User: A histidine sits in a loop of my target, a DUF302 domain-containing protein from Bacteroidota, and a minibinder lies against it.

The target sequence is MKAKGVTIRKSKYAVKETIDRLQSFIEQHGATTYARINQQEEVNNTGGHLLPLEFILFGNPAAGGPIMKNNPLVALELPLKVIAWEDYNQKVWLAYNEGNYIEERYALPHQQGSPLYLDHVIDMILND

The starting binder is SSEVERLLREAIRKLQKILDKVPPRYKKAARHLFRSVVKNLKKLVAKAKGDLKKVRRIAKKQHRIFKQDLKFAKANVREEAAENGGDPDDDDDD

Co-folded model of the target and the binder:
């Protein structure tokens, strides 16, 4: 499974715990969680069916504000978002948009330590 | 309540019959899906609060969903096997 500009990571944790770990980490490091959606619950409540899938929307406005001043179109990508889901083989995955993809798409200058790059955050919460 | 319980047991039995026919290669994924569908079925039936017409409708829909989603589960098992260097097999499509 591939999508342009999307990183997919394997998690040894259940979907809920994967997002719990992410939410705890980002909140401890100064970010705000704006939304968390249990997509399985939303779909299943309509009488449909989905295996576990959760969405989280989060960010730090102090870091994101200057980026949006540069190009307000980047607000389609901010606040940042991550999904986690369980496949039919009972494996759990996590996905997010790559920082370089967002920078290239919205013609943003590359900056070291940019909040657009989630790789190190995700490495920390997927701790083996 | 008694008729709701009977309808629920019947619905689960029908899902079990489908699961029983799943080839061994896919049984683990199918069993996982079965548990998820049964959990959802029970939740939706509880929300119907004894409305037998709604319970019958829920049961029929969950039966269709299980059959349809088995196709996705089988495809996922085949895709994983191919990524690990196995052959995507010819399968029995039921």

How do they meet?

Reply: That histidine is the target's His49, which follows Gly47 and Gly48. The binder's second and third helices flank this loop, and the third also runs past the target's Tyr88 and Asn89. All structures and binding effects here come from a prediction model's assessment of the interface, not from measurement. Each candidate is compared with the reference, the best design so far.

User: What does F72L do in the binder's third helix?

Reply: Computed binding is essentially unchanged, so the reference stays. Leucine rests against the target's Tyr88 as phenylalanine does, suggesting that this contact needs no aromatic ring.

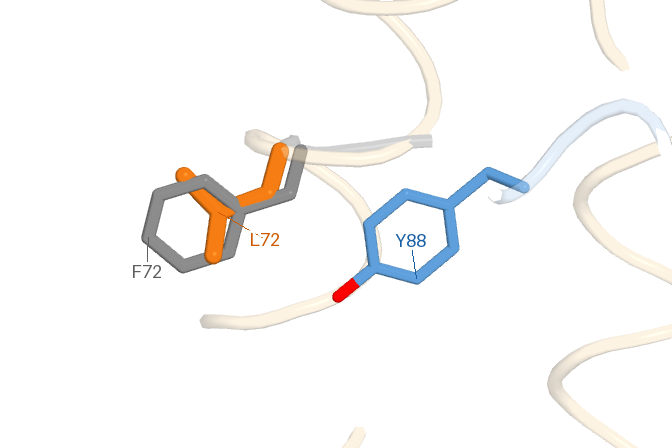
F72L beside Tyr88, with the old side chain in gray, the new one in orange and the target in blue. Each close-up shows one of several predicted models, with close polar atoms joined by dashes; the text follows the consensus of the predictions, so the two can differ.

User: And V37I, in the second helix?

Reply: It is predicted to bind more tightly and becomes the reference. Both residues touch the target's His49, but isoleucine's extra carbon may fill the space beside the ring more completely.

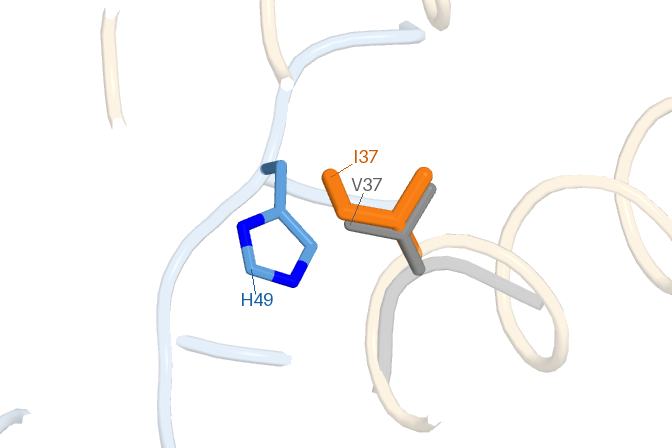
V37I next to the target's His49.

User: What about N40Q, one turn along?

Reply: Computed binding goes down, and the mutation is dropped. The binder's Asn40 lies against the target's Asn44 and hydrogen-bonds to the Gly48 backbone. Glutamine keeps both contacts, adds a bond to the Asn44 backbone and touches His49, while the binder's Glu80 loses its packing against Asn89. The longer amide may fit less comfortably, though the contacts give no clear cause.

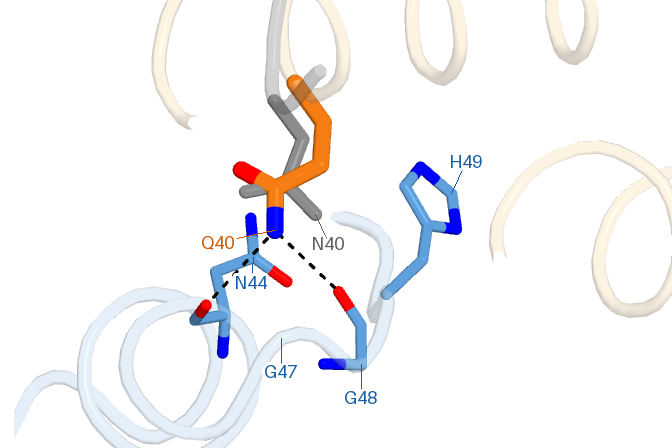
N40Q with the target's Asn44, Gly47, Gly48 and His49.

User: How does N40Y compare?

Reply: It is inferior by the score, so Asn40 stays. Tyrosine hydrogen-bonds to the target's Gln40 and Glu41, and the binder's Lys43 gains a salt bridge to Glu41. However, the Gly48 bond disappears, as do the binder's Asn76 contacts with Asp87 and the Tyr88 backbone. Both replacements suggest that extra length suits this position poorly.

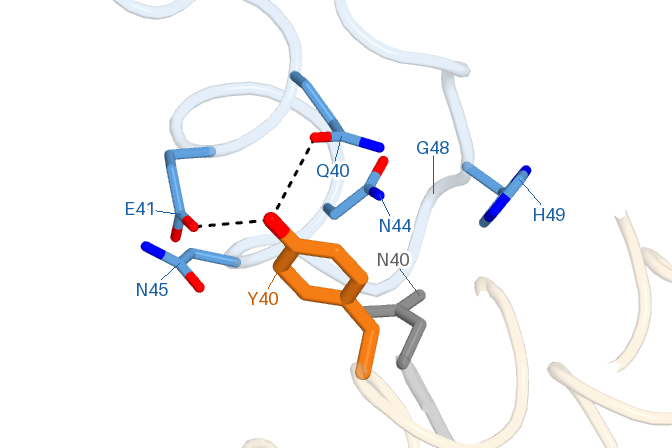
N40Y among the target's Gln40, Glu41, Asn44, Asn45, Gly48 and His49.

User: What happens with D69Q, in the third helix?

Reply: It is predicted to improve binding and is carried forward. In the reference, aspartate only grazes the target's His49 and Tyr88. Glutamine lies against both and hydrogen-bonds to the side chain and backbone of His49. Its longer reach and its ability to donate as well as accept hydrogen bonds probably outweigh the contacts lost elsewhere, with the target's Asp87 and Met1.

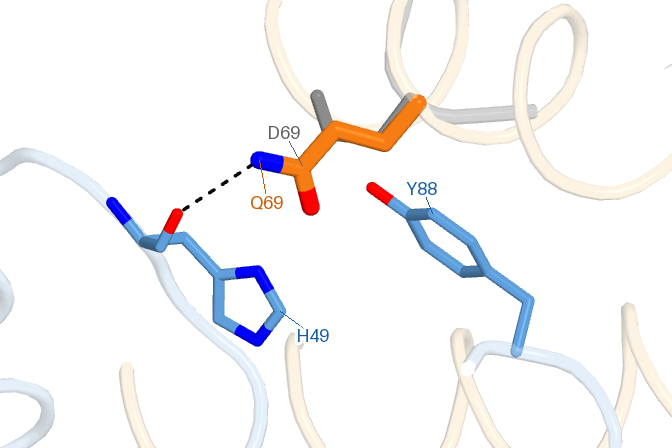
D69Q with the target's His49 and Tyr88.

User: And N76S, further along that helix?

Reply: This candidate is superior by the score and becomes the reference. Serine keeps asparagine's contact with the target's Tyr88, and its backbone hydrogen-bonds to Asn89, while the binder's Glu80 loses its own bond to Asn89. A smaller side chain may let the helix settle against this loop.

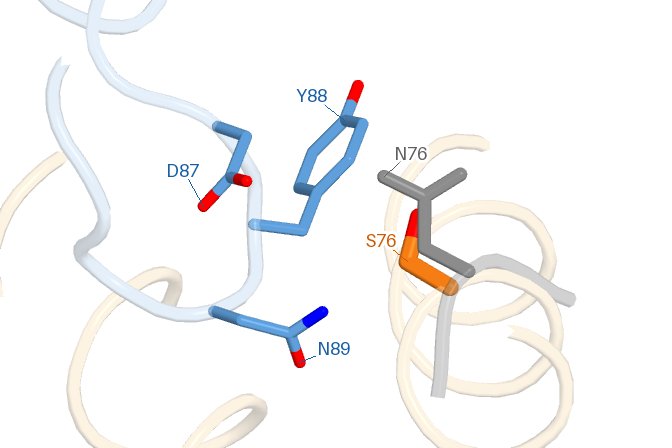
N76S near the target's Asp87, Tyr88 and Asn89.

User: What if I37V, K47E, K61E and V77L come together?

Reply: They are predicted to impair binding severely and are discarded. No reliable complex emerges. In the reference, the binder's Ile37 touches His49, Lys47 bonds to Asn45, Lys61 lies against Gly47, and Val77 brushes Asn89. Undoing V37I and reversing two charges could both hurt, but no single mutation can be blamed.

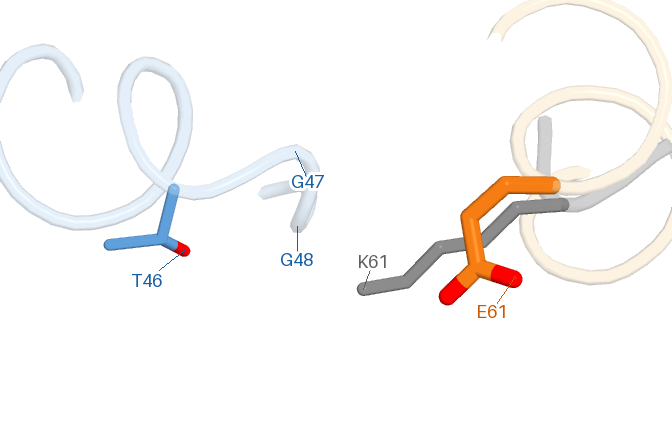
K61E by the target's Thr46, Gly47 and Gly48.

User: Does A11G matter, in the first helix?

Reply: Predicted binding holds about level, and the reference keeps alanine. Neither residue makes a lasting contact with the target. Glycine generally destabilizes helices, which an interface assessment may not register.

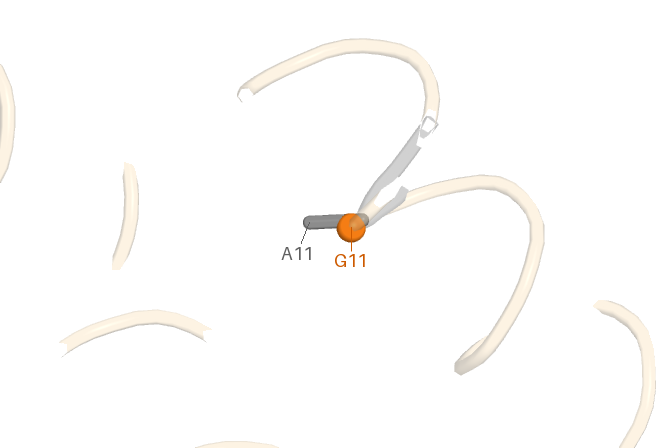
A11G, with no target residue close enough to draw.

User: What about L44K, in the second helix?

Reply: It is predicted to bind far more weakly, so leucine stays. Lysine preserves leucine's contact with the target's Gly47 and adds a bond to the Asn44 backbone. But the binder's Lys47 loses its bond to Asn45, and its Asn40 comes away from His49. Another positive charge among the binder's lysines may disturb their arrangement at this uncharged patch.

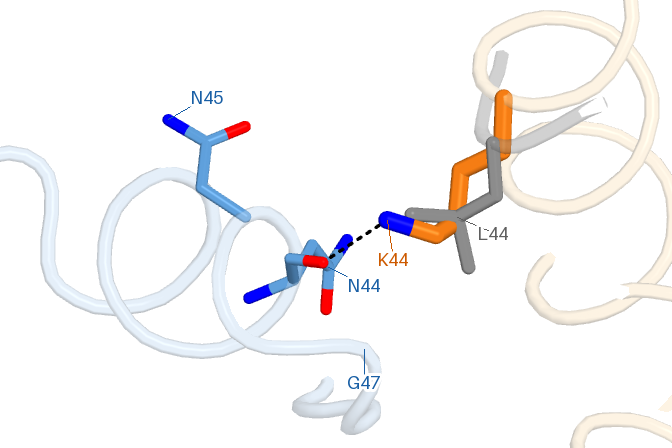
L44K facing the target's Asn44, Asn45 and Gly47.

User: How does Q69Y fare?

Reply: Computed binding drops sharply, and Gln69 is retained. The model cannot place this binder with confidence. A rigid, bulky ring presumably cannot reproduce glutamine's hydrogen bonds to both the side chain and backbone of the target's His49.

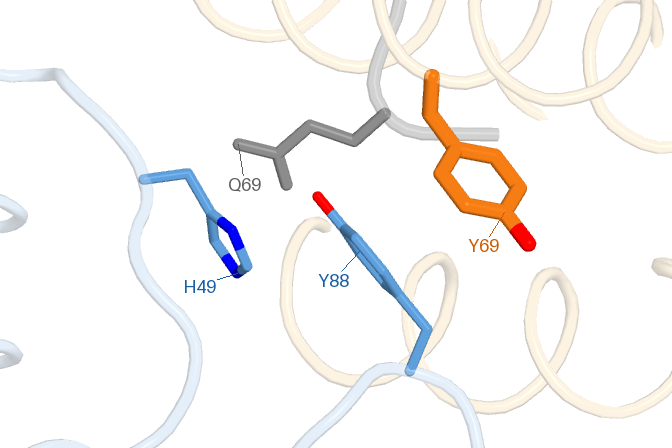
Q69Y with the target's His49 and Tyr88.

User: And V77K, in the third helix?

Reply: It is predicted to bind much worse and is set aside. No dependable binding arrangement appears. Valine makes only glancing contact with the target's Asn89, so the contacts do not explain a loss this large.

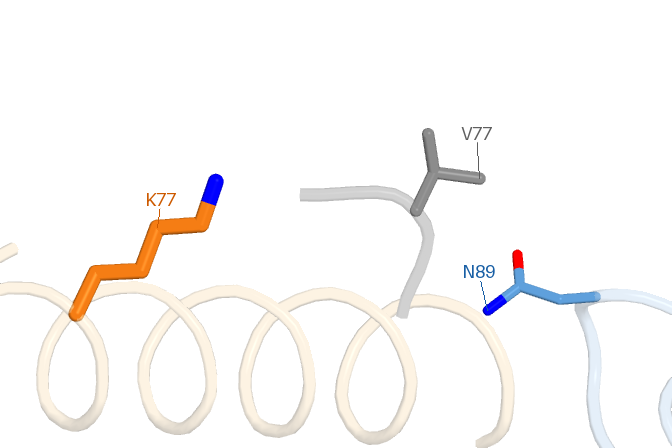
V77K, laid onto the reference's pose, near the target's Asn89.

User: What does A73I do, one turn back?

Reply: It is far inferior by the score, so alanine stays. Both residues touch the target's Tyr88. The binder's Glu80 regains its bond to Asn89, but its Asn40 loses contact with His49. The branched side chain may prop the helix away from a surface that alanine approaches closely.

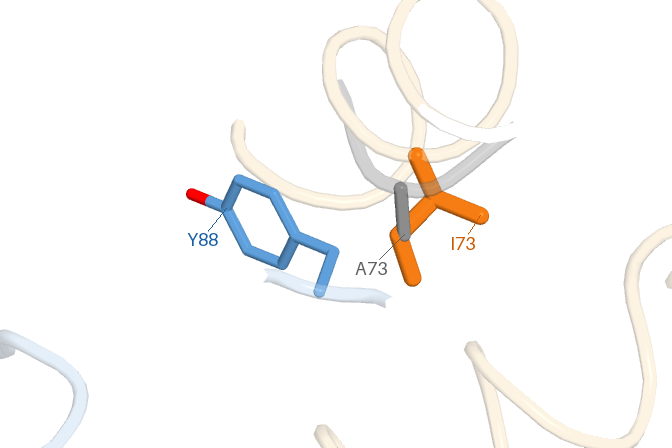
A73I against the target's Tyr88.

User: And A73Y?

Reply: It is predicted to bind worse, and the reference stands. Tyrosine touches the target's Tyr88 and bonds to Asn89, and the binder's Ala29 and Leu33 also meet Tyr88. In exchange, the binder's Ser76 loses its contacts with Tyr88 and Asn89, and His32 its packing against the target's Glu86. As with isoleucine, added bulk seems to displace useful contacts.

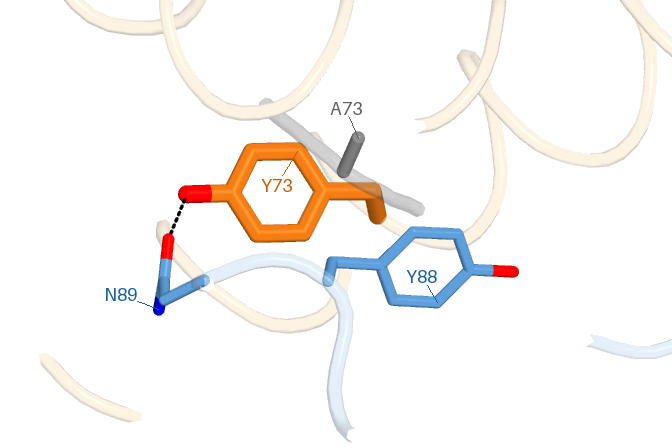
A73Y with the target's Tyr88 and Asn89.

User: What about combining L15I, L44Q, F72L and G86E?

Reply: Computed binding goes up, and all four enter the reference. The binder's Gln44 trades leucine's contact with Gly47 for a hydrogen bond to the target's Asn45. Around it, the binder's Asn40 gains a bond to Asn44, Gln62 one to the Gly48 backbone, and Lys43 a salt bridge to Glu41. Leu72 still touches Tyr88, while binder positions 15 and 86 make no steady target contact. A neutral amide plausibly suits the target's asparagines, but L44Q is not isolated, so the credit belongs to the group.

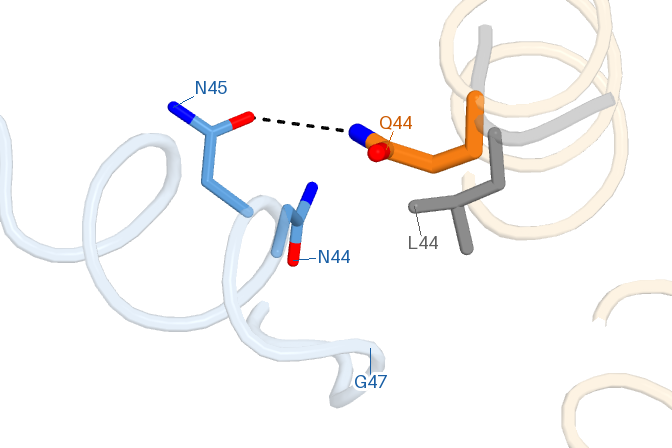
L44Q facing the target's Asn44, Asn45 and Gly47.

User: And S36E, I37M, K61M and Q69F together?

Reply: This candidate is predicted to bind far more weakly and is not kept. Its placement on the target is uncertain. It replaces three binder residues that hold His49, namely Ser36, Ile37 and Gln69, along with Lys61 beside Gly47. Phenylalanine cannot make glutamine's side-chain hydrogen bonds, echoing Q69Y, but the individual effects cannot be separated.

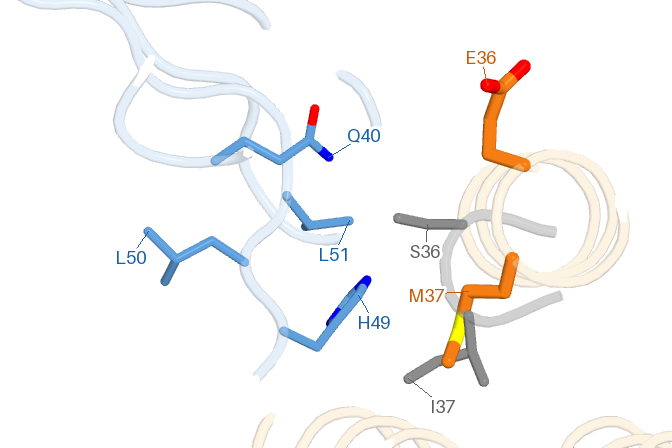
S36E and I37M, laid onto the reference's pose, with the target's Gln40, His49, Leu50 and Leu51.

User: What does Q44K do?

Reply: It is predicted to impair binding greatly, so glutamine stays. Lysine swaps the bond to the target's Asn45 for one to the Asn44 backbone, and the binder's Gln62 loses its bond to Gly48. As with L44K, that backbone bond apparently fails to offset the disruption nearby.

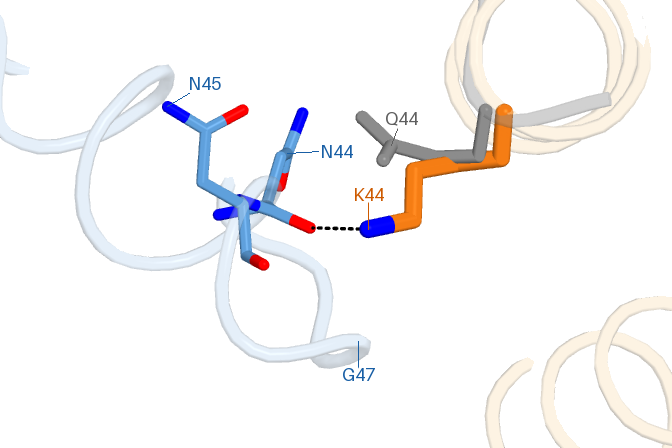
Q44K beside the target's Asn44, Asn45 and Gly47.

User: How about I37V, N40L, Q69E and S76E?

Reply: The combination is inferior by the score, and the reference is unchanged. The binder's Val37 still touches His49, but Leu40 cannot keep asparagine's bonds to the target's Asn44 and Gly48. Glu69 bonds to His49 and Tyr88 yet loses the His49 backbone bond. Glu76 bonds to the Tyr88 backbone in place of Asn89 and brings its negative charge close to the target's Asp87. The salt bridge to Glu41 also goes. Any of these changes could contribute.

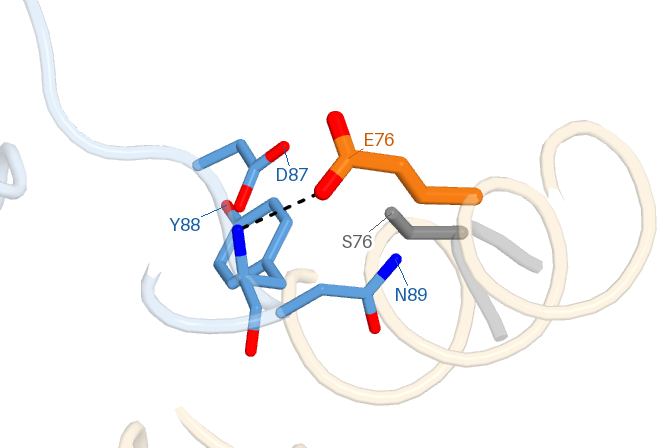
S76E near the target's Asp87, Tyr88 and Asn89.

User: Which design comes out best, and what does this target want?

Reply: The best carries L15I, V37I, L44Q, D69Q, F72L, N76S and G86E. It is predicted to bind far better than the starting binder, with a confidently modelled interface.

Its sequence is SSEVERLLREAIRKIQKILDKVPPRYKKAARHLFRSIVKNLKKQVAKAKGDLKKVRRIAKKQHRIFKQQLKLAKASVREEAAENGEDPDDDDDD

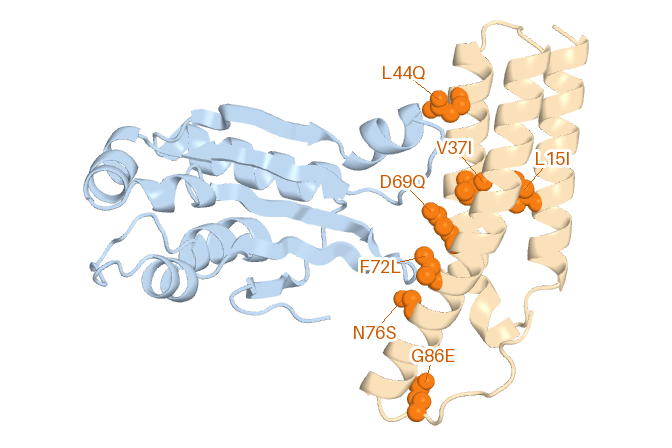
The whole final complex, with the target in pale blue, the binder in pale orange and side chains that differ from the start as orange spheres.

The predictions favor enclosing the target's His49 with nonpolar Ile37 and Ile65 and hydrogen bonds from Ser36 and Gln69. Along the target's Asn44 to Gly48, they favor neutral amides: a short asparagine at binder position 40 and, less certainly, glutamines at 44 and 62. The binder's Lys47 bonds to Asn45, and Lys43 and Glu80 form salt bridges with the target's Glu41 and Lys91.

Against the target's Tyr88, the predictions favor small residues at binder positions 73 and 76 and accept leucine or phenylalanine at 72. They disfavor lysine at 44 or 77, tyrosine at 69, and added bulk at 40 or 73, even when it brings new hydrogen bonds.